How does a small helical protein grip a surface made mostly of loops? This site, on a polymerase beta nucleotidyltransferase domain-containing protein from Bacteroidales, mixes exposed hydrophobic side chains, backbone groups open to hydrogen bonding, and acidic residues. A binder has to repay the cost of displacing water from each.

Target sequence: MPYGLTDIELQKLNEVFAANGRIEKVILYGSRAKGNFKPFSDVDITLVGPSLSREDYHLILQEIDDLLLPYRFDISLYHSLKNPDLIDHIDRRGIEIYRR

Starting binder: STEEIALESAQMLRIMLKKGKLDPEVVKSVLADMYKAAVALGYSADEMLDYIANGKKKNREIFKSFFDENKGEIEEAAENQ

In silico complex, binder last:
Amino acid sequence: MPYGLTDIELQKLNEVFAANGRIEKVILYGSRAKGNFKPFSDVDITLVGPSLSREDYHLILQEIDDLLLPYRFDISLYHSLKNPDLIDHIDRRGIEIYRR
Amino acid sequence: STEEIALESAQMLRIMLKKGKLDPEVVKSVLADMYKAAVALGYSADEMLDYIANGKKKNREIFKSFFDENKGEIEEAAENQ
Repeated sequence: MPYGLTDIELQKLNEVFAANGRIEKVILYGSRAKGNFKPFSDVDITLVGPSLSREDYHLILQEIDDLLLPYRFDISLYHSLKNPDLIDHIDRRGIEIYRR
Repeated sequence: STEEIALESAQMLRIMLKKGKLDPEVVKSVLADMYKAAVALGYSADEMLDYIANGKKKNREIFKSFFDENKGEIEEAAENQ
């Protein structure tokens, strides 16, 4: 079970990502990427795509929510991140779970 | 596994709420299963409810009402397993 998710669950997520052509890649980070997550740990992901709008972001959140997966997702837009330590962590330790 | 039970229960509760099919006896049974699993994993009832609610305040209120109305039965079921 990669990152504490089933292959089917990852496939469902990737289908949502593939439906939006402005997503270039999706990076998993945080405890699930490091492998030290707890049972209720968030799924921390960031969406990479300089053309992604706030409208794209909210629709993607809704589509993921509609999957009814048993996780709490923390989803961000990479180009909107401001914390340099977080950006560095994502760049160095993030795992690419989807690429266009 | 205990984690699988907690995740399956959370998913079932979210599905029942989405479809508007909140049969009180089924909800009570699934909450009891999830509560037992959550306690075994070291989580409180509040942490369990926060997880099920997934950031949706209205959903948390709904499941908290079910939990509180059936608290003795849910807690007893968790202790008997």

The structures and outcomes here are computed, so they are plausible estimates with no measurement behind them.

The target presents Pro39 and Phe40 on one loop, Leu68 through Tyr71 on another, and Asp65 and Asp66 on a nearby helix. Each step makes swaps in the binder and is compared with the reference, the best design so far. Swaps carry forward only when their variant becomes the reference.

## Step 1: Positions 3 and 6

Glu3→Asp and Ala6→Gly shorten side chains in helix 1 that rest against target Pro39 and Phe40, respectively. The variant is predicted to bind worse. Asp3 still reaches Pro39, but Gly6 only grazes Phe40, which binder Leu7 and Leu41 now contact. Losing the methyl group probably costs both ring contact and helix stability, though aspartate also suits helices poorly.

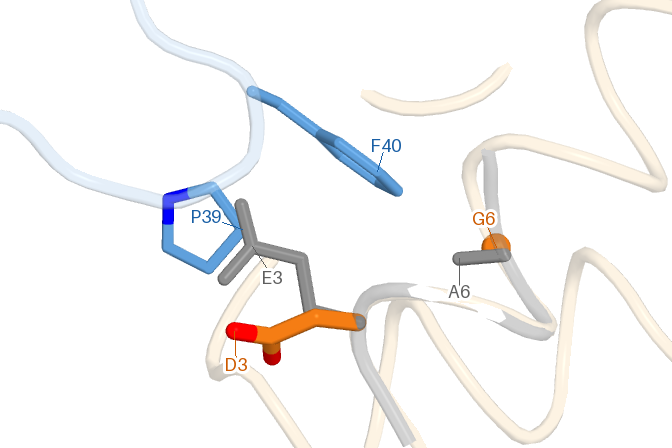
Glu3→Asp and Ala6→Gly beside target Pro39 and Phe40, with old side chains gray, new ones orange and target residues blue. In every panel, a dashed line is a polar contact in that particular model; the discussion ignores those that don't recur across predictions.

## Step 2: Positions 11 and 50

Gln11→Gly removes a helix 1 side chain that hydrogen-bonds to the backbone of target Leu68 and lies against Pro70. Asp50→Glu, in helix 3, lengthens one that brushes target Arg72. Predicted binding is worse. Gly11 loses the hydrogen bond and most of the proline contact, while Glu50 remains marginal, so the missing glutamine is the likelier cause.

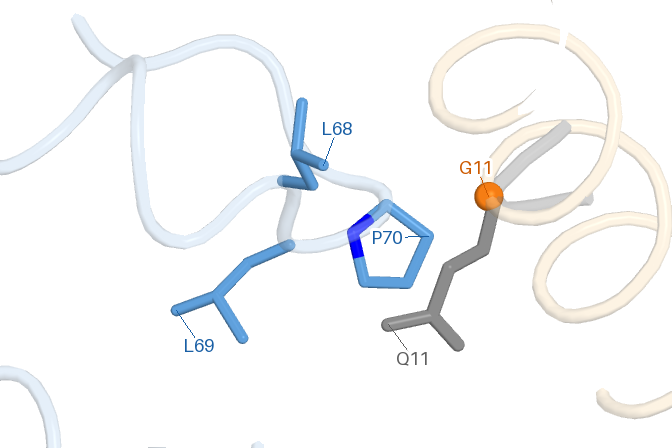
Gln11→Gly beside target Leu68, Leu69 and Pro70.

## Step 3: Positions 7 and 11

Leu7→Glu and Gln11→Phe replace helix 1 residues that both touch target Pro70, with Gln11 also bonding to the Leu68 backbone. The pair is predicted to bind far worse. No reliable bound arrangement emerges, so the new contacts are unknown. A charge beside the proline ring could be responsible, as could a bulky side chain that cannot make glutamine's hydrogen bond.

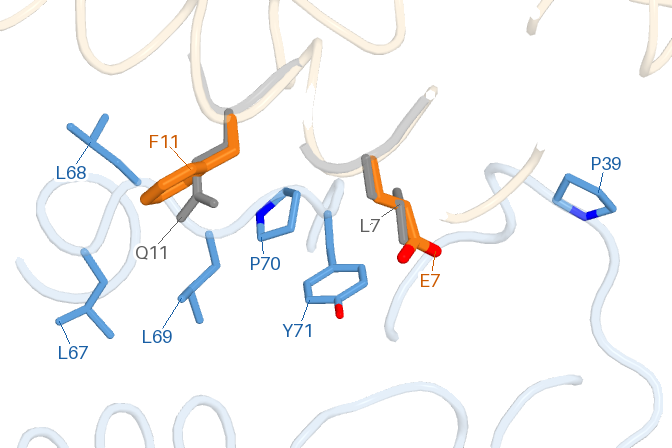
Leu7→Glu and Gln11→Phe near target Pro39 and the stretch from Leu67 to Tyr71.

## Step 4: Positions 7 and 50

Leu7→Asp changes the residue against target Pro70, alongside Asp50→Glu at the edge of target Arg72. Binding is expected to be far worse. Asp7 still touches Pro70, but binder Gln11 no longer does, and new backbone hydrogen bonds from binder Arg14 and Asn54 do not compensate. Pressing a carboxylate against a nonpolar ring likely strips away its water for little return.

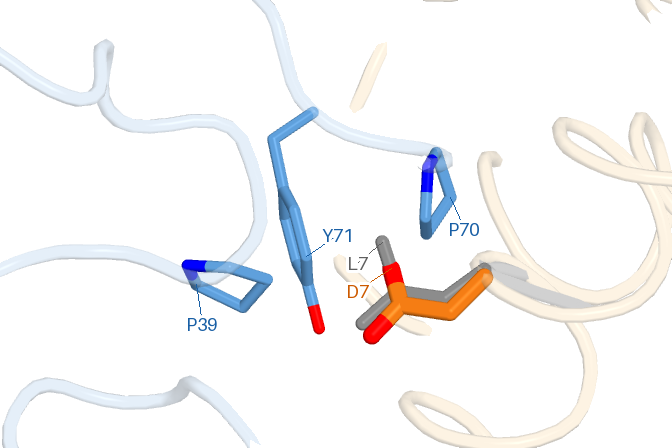
Leu7→Asp near target Pro39, Pro70 and Tyr71.

## Step 5: Positions 3 and 7

Glu3→Tyr puts a ring where the binder meets target Pro39, and Leu7→Glu puts an acid where it meets Pro70. Here the prediction is far worse binding, and the binder's placement is uncertain. Tyrosine may contribute, but an acid at position 7 has now fared badly with three different partners, suggesting that this spot needs a nonpolar side chain.

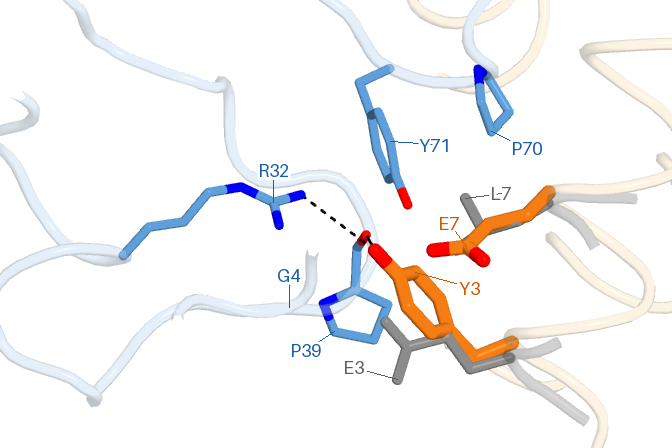
Glu3→Tyr and Leu7→Glu near target Arg32, Pro39, Pro70 and Tyr71.

## Step 6: Positions 43 and 54

Tyr43→Ile replaces a loop residue that lies against target Pro39 and Phe40 and hydrogen-bonds to the Phe40 backbone. Asn54→Leu changes another loop residue, one that skims target Asp65 and Tyr71 through Phe73. This variant is predicted to bind far worse, with no dependable complex to inspect. Isoleucine lacks both the ring and the hydroxyl of tyrosine, a plausible cause, although Leu54 could share the blame.

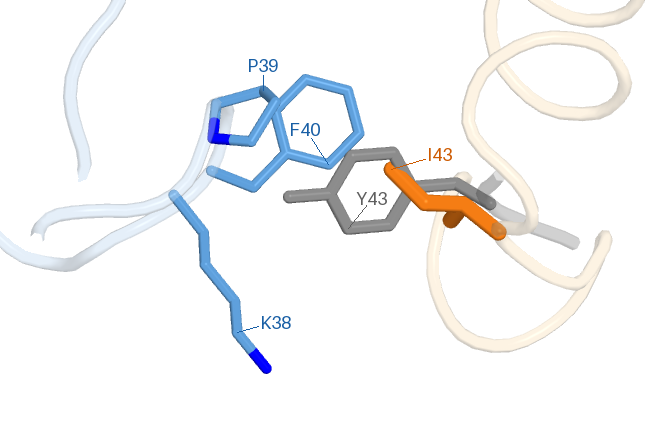
Tyr43→Ile beside target Lys38, Pro39 and Phe40.

## Step 7: Positions 12 and 74

Met12→Gln in helix 1 and Ile74→Leu in helix 4 alter residues with no consistent target contact. The result is predicted to bind better and becomes the reference. Neither new residue engages the target, and binder Tyr51 loses its contact with target Tyr71, so the interface does not explain the gain. An effect on the binder's own fold is possible.

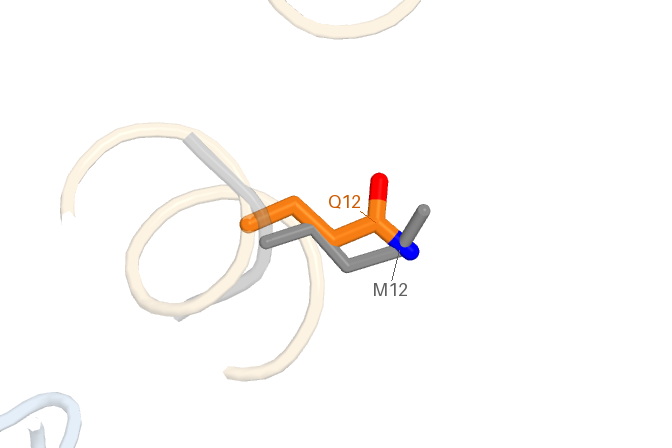
Met12→Gln, with no target residue close enough to draw.

## Step 8: Positions 43 and 51

Tyr43→Leu and Tyr51→Phe each remove a hydroxyl. Tyr43 bonds to the target's Phe40 backbone, while Tyr51, in helix 3, bonds to the Pro70 backbone and touches Phe40 and Arg72. Far worse binding is predicted. Leu43 keeps Phe40 but loses Pro39, and Phe51 touches Phe40, Pro70, Tyr71 and Arg72. Both hydrogen bonds are gone, suggesting that nonpolar contact alone cannot replace them.

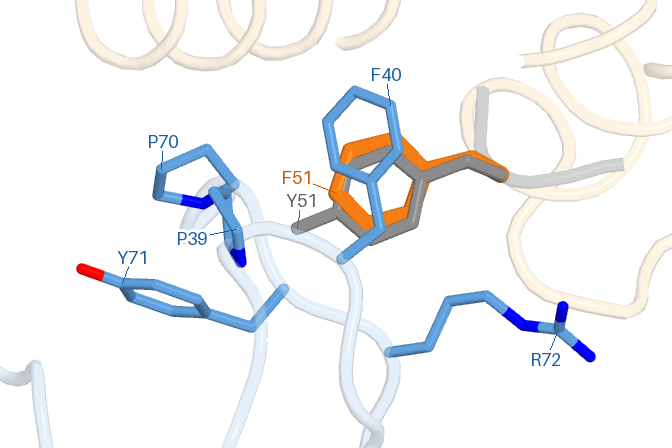
Tyr51→Phe among target Pro39, Phe40, Pro70, Tyr71 and Arg72.

## Step 9: Positions 38 and 43

Ala38→Ile enlarges a helix 2 residue next to target Phe40, while Tyr43→Ile replaces the ring that meets Pro39 and Phe40. Together they are predicted to bind far worse. Both isoleucines touch Phe40, as does binder Leu7, yet position 43 loses Pro39 and its backbone hydrogen bond. Those losses probably outweigh the extra hydrocarbon, though crowding at position 38 may also matter.

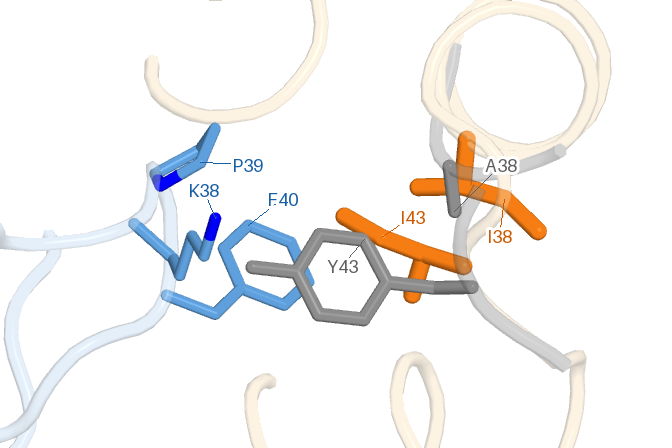
Ala38→Ile and Tyr43→Ile beside target Lys38, Pro39 and Phe40.

## Step 10: Positions 7 and 18

Leu7→Ile reshapes a side chain now touching target Pro70 and Tyr71. Lys18→Arg changes the helix 1 residue that forms a salt bridge with target Asp66 and lies along Leu68. These conservative swaps are predicted to bind worse. Arg18 preserves both interactions, while Ile7 keeps Pro70 but loses Tyr71. Isoleucine's branching near the backbone may fit less well, but an arginine penalty cannot be excluded.

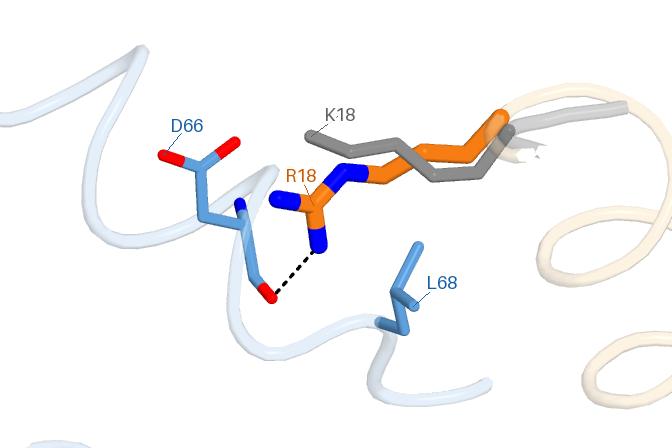
Lys18→Arg beside target Asp66 and Leu68.

## Step 11: Positions 18 and 38

Lys18→His shortens the partner of target Asp66 and Leu68, and Ala38→Glu adds charge beside target Phe40. Predicted binding is far worse, and the binder finds no convincing position. Histidine is mostly neutral and probably cannot sustain the salt bridge, while glutamate would sit poorly against a phenyl ring. Either could account for the result.

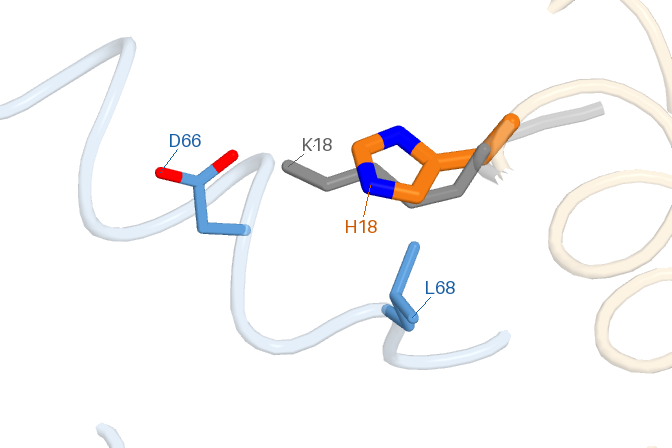
Lys18→His laid onto the reference's pose, beside target Asp66 and Leu68.

## Step 12: Positions 7 and 43

Leu7→Phe enlarges the residue against target Pro70 and Tyr71. Tyr43→Phe keeps the ring at target Pro39 and Phe40 but drops the hydroxyl. The design is expected to bind far worse, and its docking is unresolved. Phe43 cannot make tyrosine's hydrogen bond, which fits the other replacements there, but Phe7 may also be too bulky.

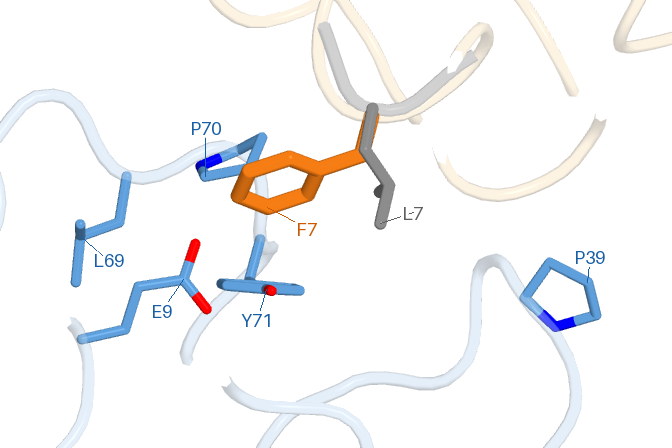
Leu7→Phe laid onto the reference's pose, near target Pro39, Leu69, Pro70 and Tyr71.

## Step 13: Positions 18 and 47

Lys18→Glu reverses the charge facing target Asp66, and Glu47→Asp shortens a helix 3 residue that grazes target Phe40. The prediction is for far worse binding. Glu18 still lies along Leu68, but the salt bridge disappears, while Asp47 stays peripheral. Turning attraction into repulsion is the most likely explanation.

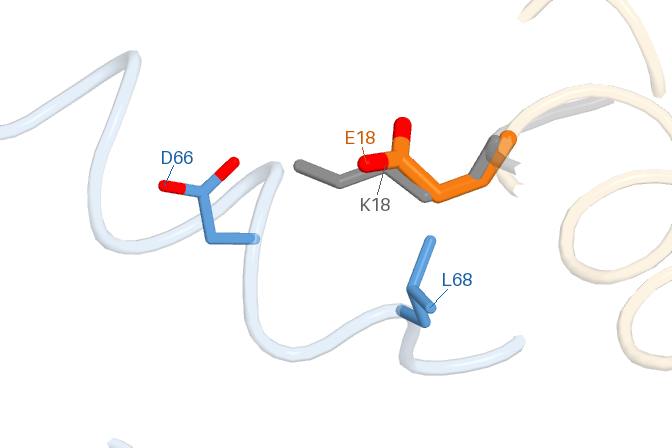
Lys18→Glu beside target Asp66 and Leu68.

## Step 14: Positions 6 and 18

Ala6→Ile adds bulk against target Phe40, and Lys18→Tyr puts a neutral ring in place of the residue meeting Asp66 and Leu68. This combination is predicted to bind far worse. Tyr18 keeps Leu68 without the salt bridge. Ile6 touches Phe40, joined by binder Glu47 and Met48, but binder Tyr43 loses its hydrogen bond. Beyond the missing charge, the larger residue at position 6 may disturb the fit around Phe40.

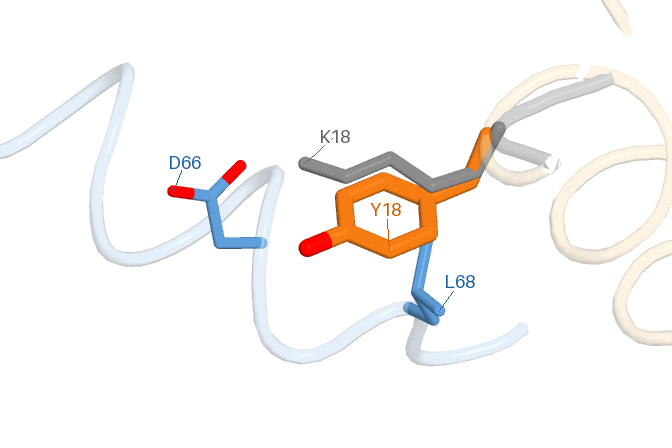
Lys18→Tyr beside target Asp66 and Leu68.

## Step 15: Positions 47 and 50

Glu47→Tyr and Asp50→Tyr replace helix 3 acids that only brush target Phe40 and Arg72, respectively. The variant is predicted to bind worse. Yet Tyr47 now rests against Phe40, Tyr50 both touches and hydrogen-bonds to Arg72, and binder Asn54 bonds to target Asp65. These contacts do not explain the decline; perhaps the acids offered useful longer-range attraction to the arginine.

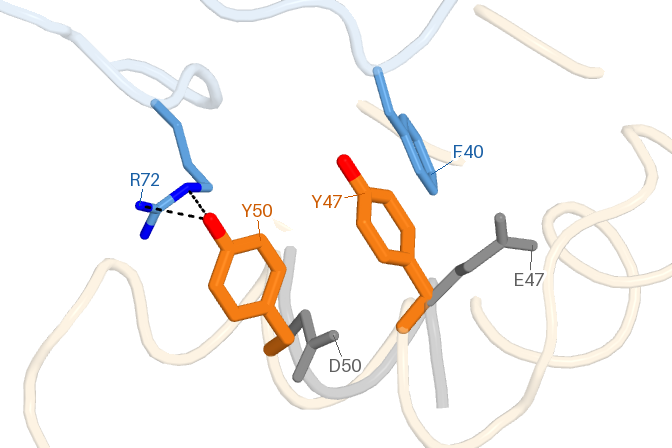
Glu47→Tyr and Asp50→Tyr beside target Phe40 and Arg72.

## Step 16: Positions 3 and 32

Glu3→Ala trims the side chain against target Pro39, while Ala32→Ile enlarges a helix 2 residue with no lasting target contact. Better binding is predicted, and this becomes the reference. Ala3 keeps Pro39, Ile32 stays off the interface, and target Tyr71 trades its contact with binder Leu7 for one with Tyr51. Alanine may meet the proline without the cost of a nearby charge, or Ile32 may steady the fold.

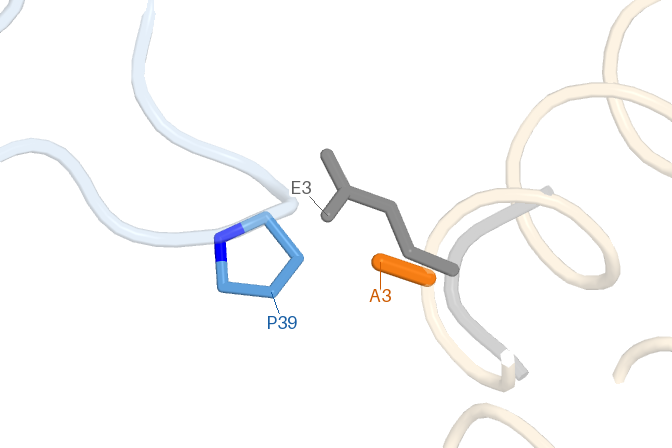
Glu3→Ala beside target Pro39.

## Step 17: Positions 30 and 51

Val30→Ile changes a helix 2 residue without regular target contact. Tyr51→Ile replaces the ring that touches target Phe40, Pro70, Tyr71 and Arg72 and bonds to the Pro70 backbone. The pair is predicted to bind far worse. Ile30 remains off the interface, and Ile51 retains only Phe40. Binder Leu7 and Ala10 pick up contacts, but these apparently cannot replace a side chain spanning both target loops.

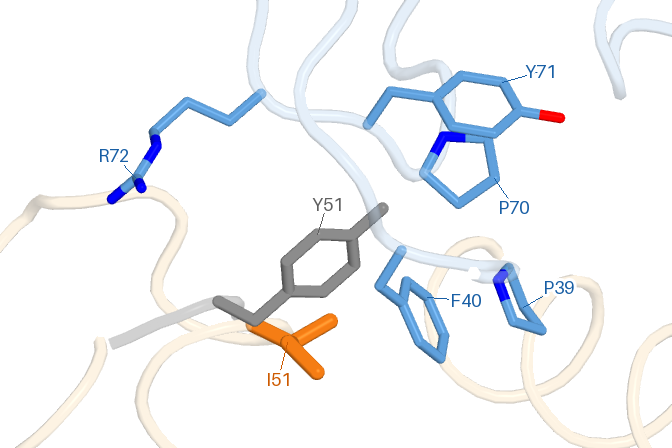
Tyr51→Ile among target Pro39, Phe40, Pro70, Tyr71 and Arg72.

## Step 18: Positions 10 and 51

Ala10→Gln extends a helix 1 residue with no stable target contact, and Tyr51→Ile again replaces the ring spanning target Phe40 and Pro70 through Arg72. Predicted binding is far worse. Gln10 reaches Phe40 and Pro70, but Ile51 again holds only Phe40 and makes no hydrogen bond. The same decline with a different partner points to the loss of Tyr51.

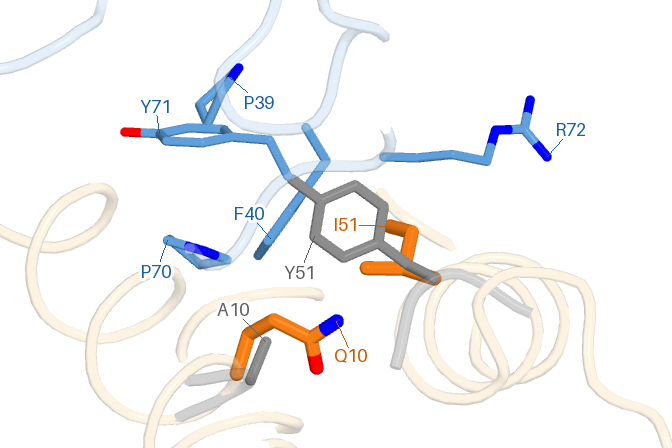
Ala10→Gln and Tyr51→Ile near target Pro39, Phe40, Pro70, Tyr71 and Arg72.

## What this target wants

The best design comes from step 16 and carries Glu3→Ala, Met12→Gln, Ala32→Ile and Ile74→Leu. It is predicted to bind better than the start, with a confidently modelled interface.

Final binder: STAEIALESAQQLRIMLKKGKLDPEVVKSVLIDMYKAAVALGYSADEMLDYIANGKKKNREIFKSFFDENKGELEEAAENQ

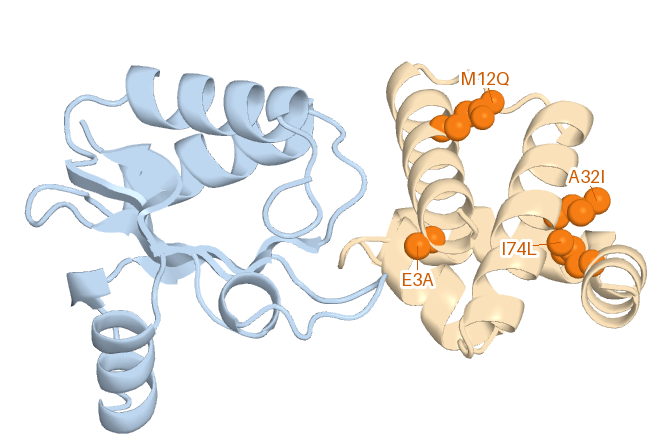
The final complex, with the target pale blue, the binder pale orange and side chains that differ from the start as orange spheres.

The predictions favor side chains that combine nonpolar contact with a well-placed polar group, although the paired swaps make each assignment an inference. On the binder, Tyr43 and Tyr51 meet target Phe40 while bonding to the backbones of Phe40 and Pro70, respectively. Gln11 covers Pro70 and bonds to the Leu68 backbone. Lys18 lies along Leu68 and pairs with Asp66.

Around these, the favored binder keeps Leu7 against target Pro70 and alanines at positions 3 and 6 against Pro39 and Phe40. Other binder contacts persist but go untested: Arg14 with the Leu69 and Tyr71 backbones, Lys56 with Asp65, Ile15 with Leu68, Met34 with Phe40, and Leu41 with Pro39.

The predictions disfavor acids at binder position 7, loss of positive charge at 18, glycine in helix 1, and replacement of either anchoring tyrosine. Added bulk around target Phe40 brings no predicted benefit in these variants, even when it adds contacts. Both predicted gains preserve the polar anchors and include swaps outside the interface.